# Nanobody substitutions against ComEC/Rec2

The surface this nanobody covers is a patch of strands and loops with a mix of charged, polar and hydrophobic side chains. It belongs to the DNA internalization-related competence protein ComEC/Rec2 from Gammaproteobacteria.

Target sequence, possibly a single domain: MLSSAPLQLAAYNATQCYAGYSWEWDQVRFQFLSPPKPMFQNENNNSCVLRISTSESSILLTGDIERAAENYLVQNASENLLSDILIAPHHGSKTSSSMSFLAQVNPQLILIPADAPNRFGFPHAEVIDRYKVISAHYLITGETGAISIKLANTKIQLESYRN

Starting nanobody: QVQLVESGGGVVQPGRSLRLSCAASGFTGRIRYMGWYRQAPGKQRELVARIYSLFGLTNYADSVKGRFTISRDNSKNTMYLQMNSLKPEDTAVYYCAAVISDGSNRASDHWGQGTQVTVSS

Here is the predicted structure of the unmutated complex.
Amino acid sequence: MLSSAPLQLAAYNATQCYAGYSWEWDQVRFQFLSPPKPMFQNENNNSCVLRISTSESSILLTGDIERAAENYLVQNASENLLSDILIAPHHGSKTSSSMSFLAQVNPQLILIPADAPNRFGFPHAEVIDRYKVISAHYLITGETGAISIKLANTKIQLESYRN
Amino acid sequence: QVQLVESGGGVVQPGRSLRLSCAASGFTGRIRYMGWYRQAPGKQRELVARIYSLFGLTNYADSVKGRFTISRDNSKNTMYLQMNSLKPEDTAVYYCAAVISDGSNRASDHWGQGTQVTVSS
């Protein structure tokens, strides 16, 4: 049974997803890191960037952000970027996954939400090369099927972002 | 204070095996990952193998793939490197390293003192 007040407030703020909002639910911390106000001109860069963490694990959800949002995060949220799992921004598009961003996130595992096959050729080979440079492991969800990730003491099931 | 203690180095002939151990102690956070690095005389320190706490994921340098195996006993905070089919080119000081988190937002690097591995006839 959920408390209506804390949940309703979190739901309202989640629909706005601006940088700086955070909350905790059942020992899981949620932090919106982007977009800023004023927002970016490019709509992809206005994807909600959400960090979800427990005492044991963290995951960064990035949507379709590109270099501009990545640069903002590196400059303005660097102390909150470290995450065990990174959802590859923009499905592994070469317009995303800059080296400075990857270095600040420093992920152990990168999940690439891409269909197999897909018409866009995601993930791009140069992005995979960048993942190898930082020694991160990666999985392409269209090739592996459904992936469940358990954060310590909290199970979080990831949803592939498409459409 | 964080201590990383390596053991298992020595002098061996080419084609033989060694097993290195690294025990981590004196920390209050969690280990994000541990690894073995090596430095031969006149060379830069290079990654040999790394093991992450997340799912036990591993990385290996190309020069050691298929010959070296990294493993970890999480209950003892001890990492191992099984080195098979040793070559003279593997001669180096081998360093244990660990990245330890004091929470979800900060991590620090720690290094052992190193152990010598010498592969020669």

All structures and outcomes here are computed, and none has been tested experimentally. Each round is compared with the template, meaning the best design so far.

## Round 1: Y52->A

What happens when this CDR2 tyrosine shrinks to alanine?

Prediction: Y52->A is expected to give a much stronger binder, which becomes the template. Alanine still touches target Q108 but gives up target H137 and a hydrogen bond to the target's S135 backbone. Binder R50 takes over that bond, while binder R32 and Y33 gain contacts with Q108. The ring may have been keeping its neighbours from settling in.

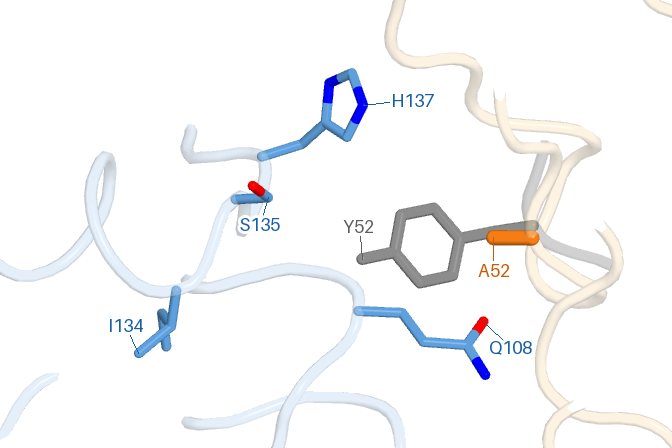
Y52->A, with the old side chain gray, the new one orange, and target Q108, S135 and H137 blue. Only one of the repeated predictions is pictured each time, with dashes for its possible hydrogen bonds; some don't hold up in repeat predictions, and the text doesn't count them.

## Round 2: R50->T + F55->L

How do two smaller CDR2 side chains fare?

Prediction: The variant is expected to be a weaker binder, so the template stays. Threonine loses the bond to target S135, and leucine reaches target L158 but no longer L109. Either loss could be responsible.

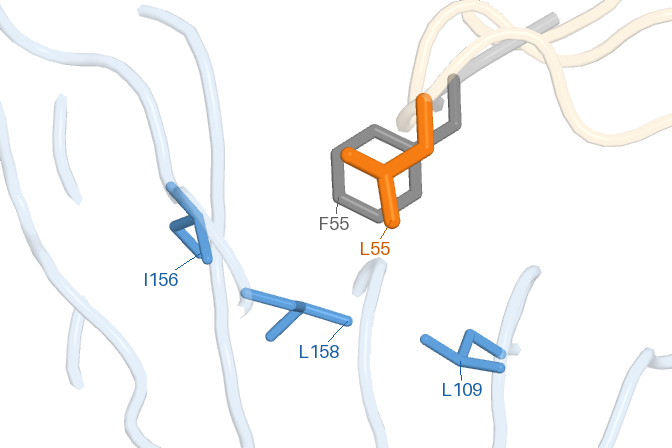
F55->L beside target L109, I156 and L158.

## Round 3: S101->V + N105->K

What do valine and lysine do in CDR3?

Prediction: A stronger binder is expected, and both substitutions carry forward. The old residues only graze the target. Valine now rests against target L82, a suitable hydrophobic partner, while lysine hydrogen-bonds to target N80 despite a like charge nearby. This round cannot separate their effects.

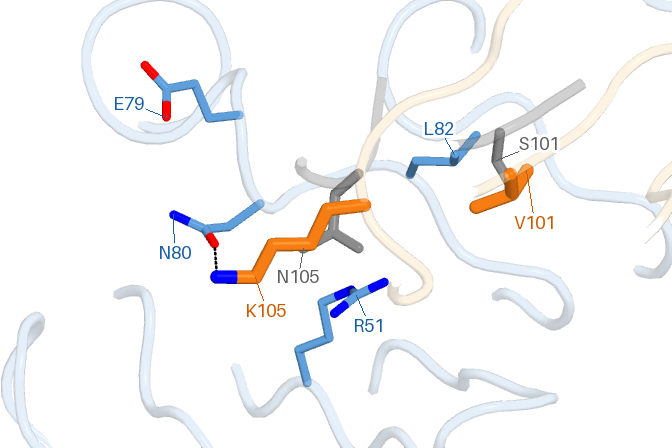
S101->V + N105->K with target R51, E79, N80 and L82.

## Round 4: R30->T + R32->Y + L54->D

What if CDR1 loses two arginines while CDR2 gains an aspartate?

Prediction: This design is expected to be a much weaker binder and is dropped. It cannot be placed reliably on the target. In the template, both arginines form salt bridges with target D84, and binder L54 lies against D84 and I85. An aspartate there might repel D84, but no substitution is isolated.

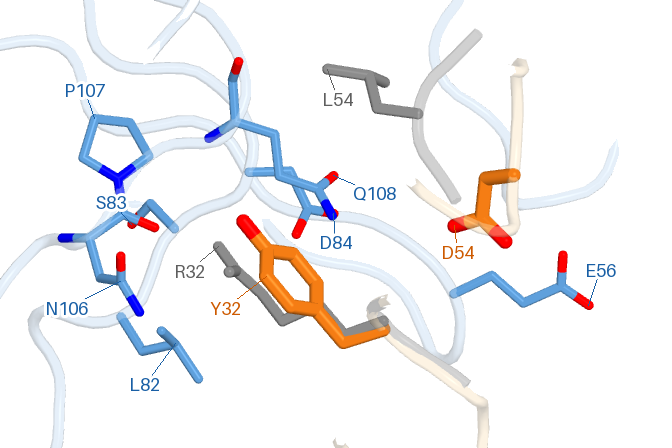
R32->Y + L54->D laid onto the template's pose, near target L82, D84 and Q108.

## Round 5: R30->H

How does histidine compare with this CDR1 arginine?

Prediction: R30->H is expected to bind about equally well, and the template is unchanged. Histidine stays against target E56 but loses the bond to its backbone and the salt bridge to target D84. Those two interactions appear dispensable here.

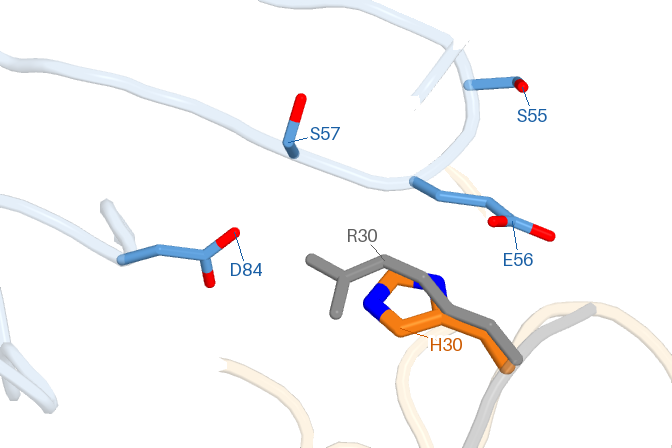
R30->H beside target E56 and D84.

## Round 6: A52->S + L54->M

What follows from a new hydroxyl and a longer side chain in CDR2?

Prediction: A far weaker binder is expected, and neither substitution is kept. Serine hydrogen-bonds to target Q108, but binder R32 and S53 lose their bonds to it. Methionine leaves target L109 for target S57 and I156. The new contacts may come at the cost of the arrangement around Q108.

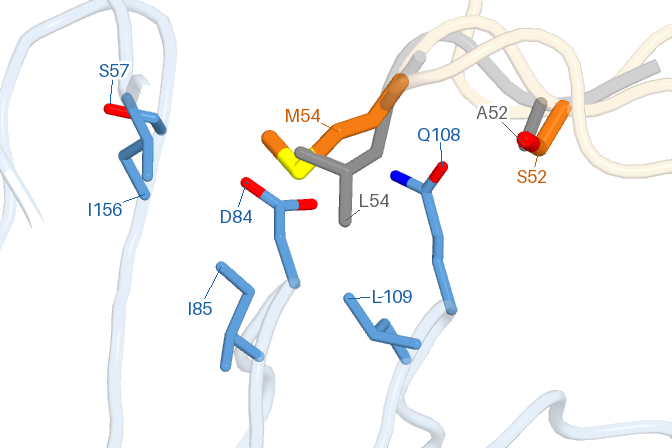
A52->S + L54->M among target S57, I85, Q108, L109 and I156.

## Round 7: R32->I

What does a branched hydrocarbon do at this CDR1 position?

Prediction: R32->I is expected to be a weaker binder and is set aside. Arginine lies against target L82 and Q108, pairs with D84, and hydrogen-bonds to the target backbone at S83 and N106. Isoleucine only brushes D84 and Q108, probably because it lacks both the reach and a polar tip.

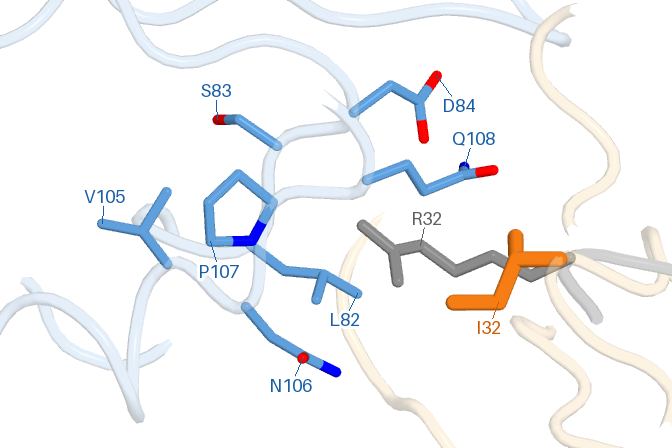
R32->I with target L82, S83, D84, N106 and Q108.

## Round 8: R30->S + K105->F

What if two positive residues become serine and phenylalanine?

Prediction: The template stays, as this is expected to be a much weaker binder. Serine loses target E56 and D84, whereas histidine keeps E56 in round 5. Phenylalanine cannot make lysine's bond to target N80 and only skims target R51 and L82. Both losses may contribute.

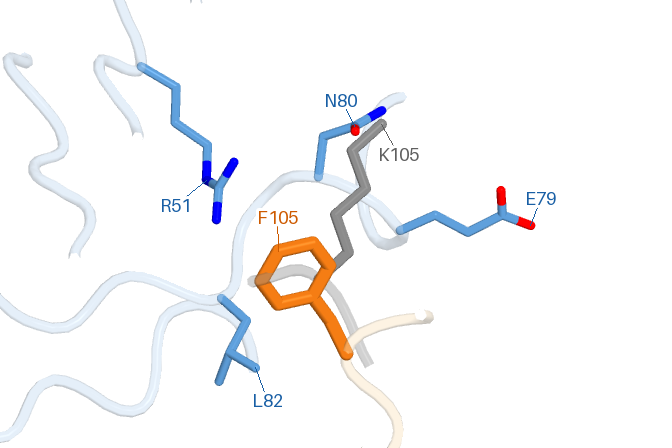
K105->F near target R51, N80 and L82.

## Round 9: R32->G

What happens with no side chain at binder position 32?

Prediction: R32->G is expected to be a far weaker binder and is discarded. No dependable binding pose emerges. Glycine removes the side chain that reaches the target's L82–D84 loop and may also loosen CDR1, which could explain a larger drop than with isoleucine.

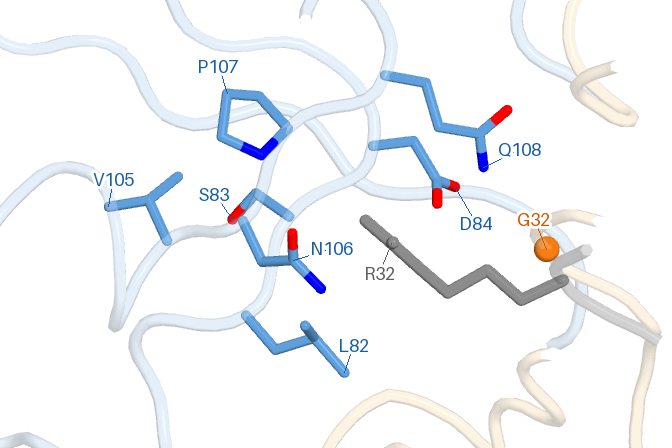
R32->G beside target L82, S83, D84 and N106.

## Round 10: L57->I + S104->G + R106->F

How does a leucine isomer in CDR2 combine with two CDR3 substitutions?

Prediction: A much weaker binder is expected, leaving the template in place. Isoleucine still touches target H137, glycine keeps the backbone bond to target R51, and phenylalanine adds contact with target E79. Binder K105 loses its bond to target N80, but the contacts hardly explain so large a drop.

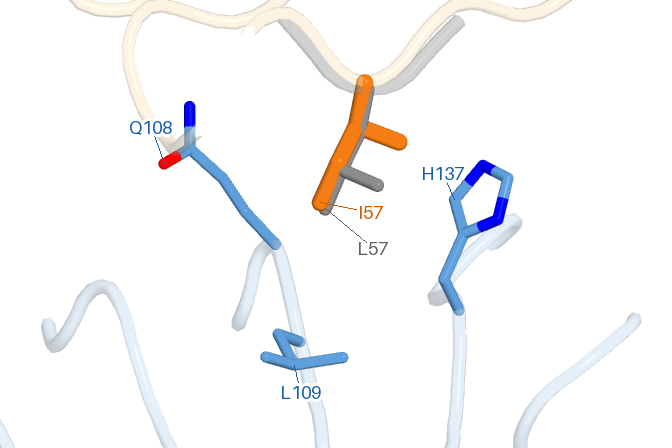
L57->I with target Q108, L109 and H137.

## Round 11: Y33->L + L54->H

What comes of leucine in CDR1 together with histidine in CDR2?

Prediction: This pair is expected to make a far weaker binder and is not kept. Its position on the target is uncertain. Both original residues touch target Q108, and polar histidine may suit target I85 and L109 poorly, though losing binder Y33 could matter too.

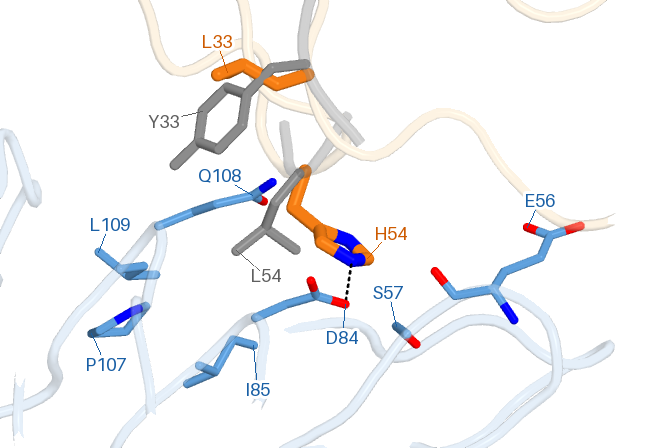
Y33->L + L54->H near target D84, I85, Q108 and L109.

## Round 12: R32->Y + T58->N + K105->T

What does one substitution in each CDR do?

Prediction: The result is expected to be a stronger binder and becomes the template. Tyrosine gives up the salt bridge but lies against target L82, D84 and Q108, keeping the bonds to the target's S83 and N106 backbone. Like arginine, it offers reach and a hydrogen-bond donor.

Asparagine preserves the backbone bond to target H137. Threonine touches target E79 and N80, bonds to the E79 backbone, and removes lysine's like-charge pairing. No single substitution can take the credit, but tyrosine's fit suggests that round 4 suffers from its other two changes.

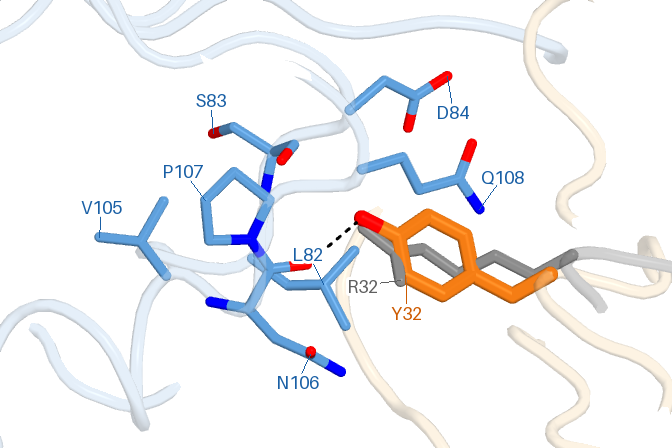
R32->Y among target L82, S83, D84, N106 and Q108.

## Round 13: R30->S + A52->G + F55->L

What if three interface side chains shrink together?

Prediction: A far weaker binder is expected, so the template holds. The variant has no reliable placement. The original residues touch target E56, Q108 and the hydrophobic L109, I156 and L158, so trimming all three may remove too much support.

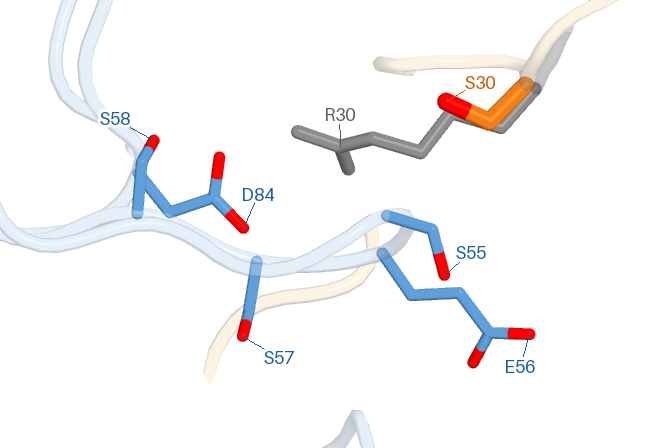
R30->S laid onto the template's pose, beside target E56 and D84.

## Round 14: N59->Y

How does an aromatic ring fare at the end of CDR2?

Prediction: N59->Y is expected to be a weaker binder and is dropped. A hydrogen bond to the target's S135 backbone gives way to simple packing. Binder F55 and L57 lose target L109, and binder S104 loses its bond to target R51. A new salt bridge from binder R106 to target E79 apparently cannot compensate.

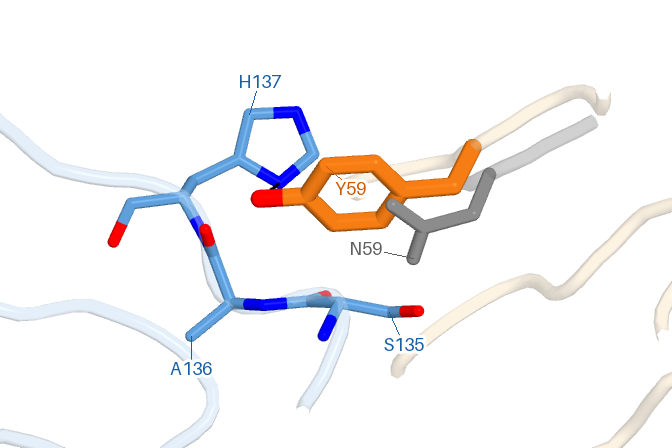
N59->Y with target S135, A136 and H137.

## Round 15: Y32->D + L57->H + N59->Y

What if aspartate and histidine accompany that tyrosine?

Prediction: This is expected to be a much weaker binder, and the template remains. No trustworthy pose is found. Aspartate is short and would sit near target D84, so repulsion is plausible, but binder contacts with target L109, S135 and H137 are also at stake.

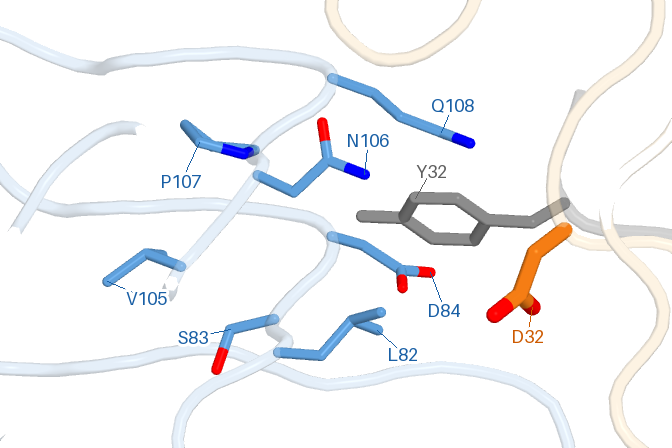
Y32->D laid onto the template's pose, near target L82, D84 and Q108.

## Round 16: V101->S

What happens when this CDR3 valine returns to serine?

Prediction: V101->S is expected to be a far weaker binder, so valine stays. Contact with target L82 disappears, and binder F55 and L57 lose target L109. New polar contacts from binder Y33 and R106 do not offset this. Valine's hydrophobic contact seems to steady the wider interface.

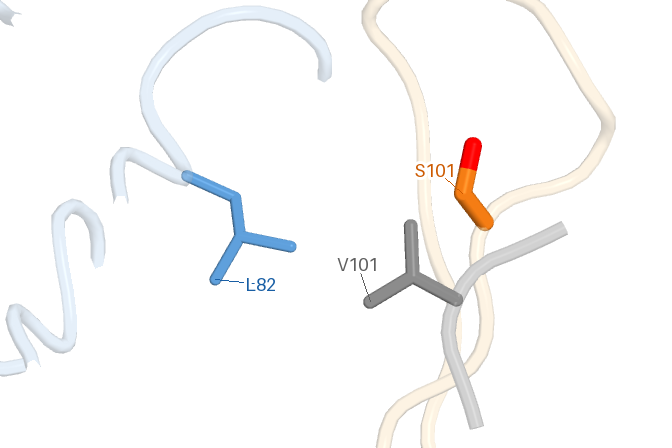
V101->S beside target L82.

## Which design comes out best?

The round 12 design is expected to be a much stronger binder than the start, with moderate confidence in its modelled interface. It carries R32->Y + Y52->A + T58->N + S101->V + N105->T.

Final sequence: QVQLVESGGGVVQPGRSLRLSCAASGFTGRIYYMGWYRQAPGKQRELVARIASLFGLNNYADSVKGRFTISRDNSKNTMYLQMNSLKPEDTAVYYCAAVIVDGSTRASDHWGQGTQVTVSS

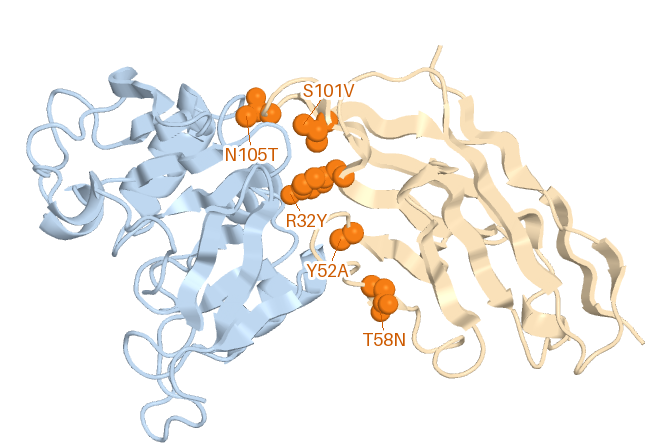
The final complex, with the target pale blue, the binder pale orange, and side chains that differ from the start as orange spheres.

## What does this target want from a binder?

The predictions favor a close fit around target Q108 and the target's L82–D84 loop. Single substitutions give the clearest guidance: alanine over tyrosine at binder position 52, a long hydrogen-bond donor at 32, asparagine over tyrosine at 59, and hydrophobic valine at 101. Position 32 accepts arginine or tyrosine, so charge seems optional, as it does at 30, where histidine matches arginine.

Combined substitutions give less certain support for binder L54 and F55 against the target's hydrophobic strands, binder Y33 against target Q108, and binder R50 bonded to target S135. They also favor a polar residue at binder 105, near target E79 and N80.

The predictions disfavor glycine or isoleucine at binder 32 and serine at 101 and, more tentatively, acidic residues near target D84 or replacements for binder L54. An added contact alone is a poor guide, since several variants gain one while losing others and are expected to bind more weakly.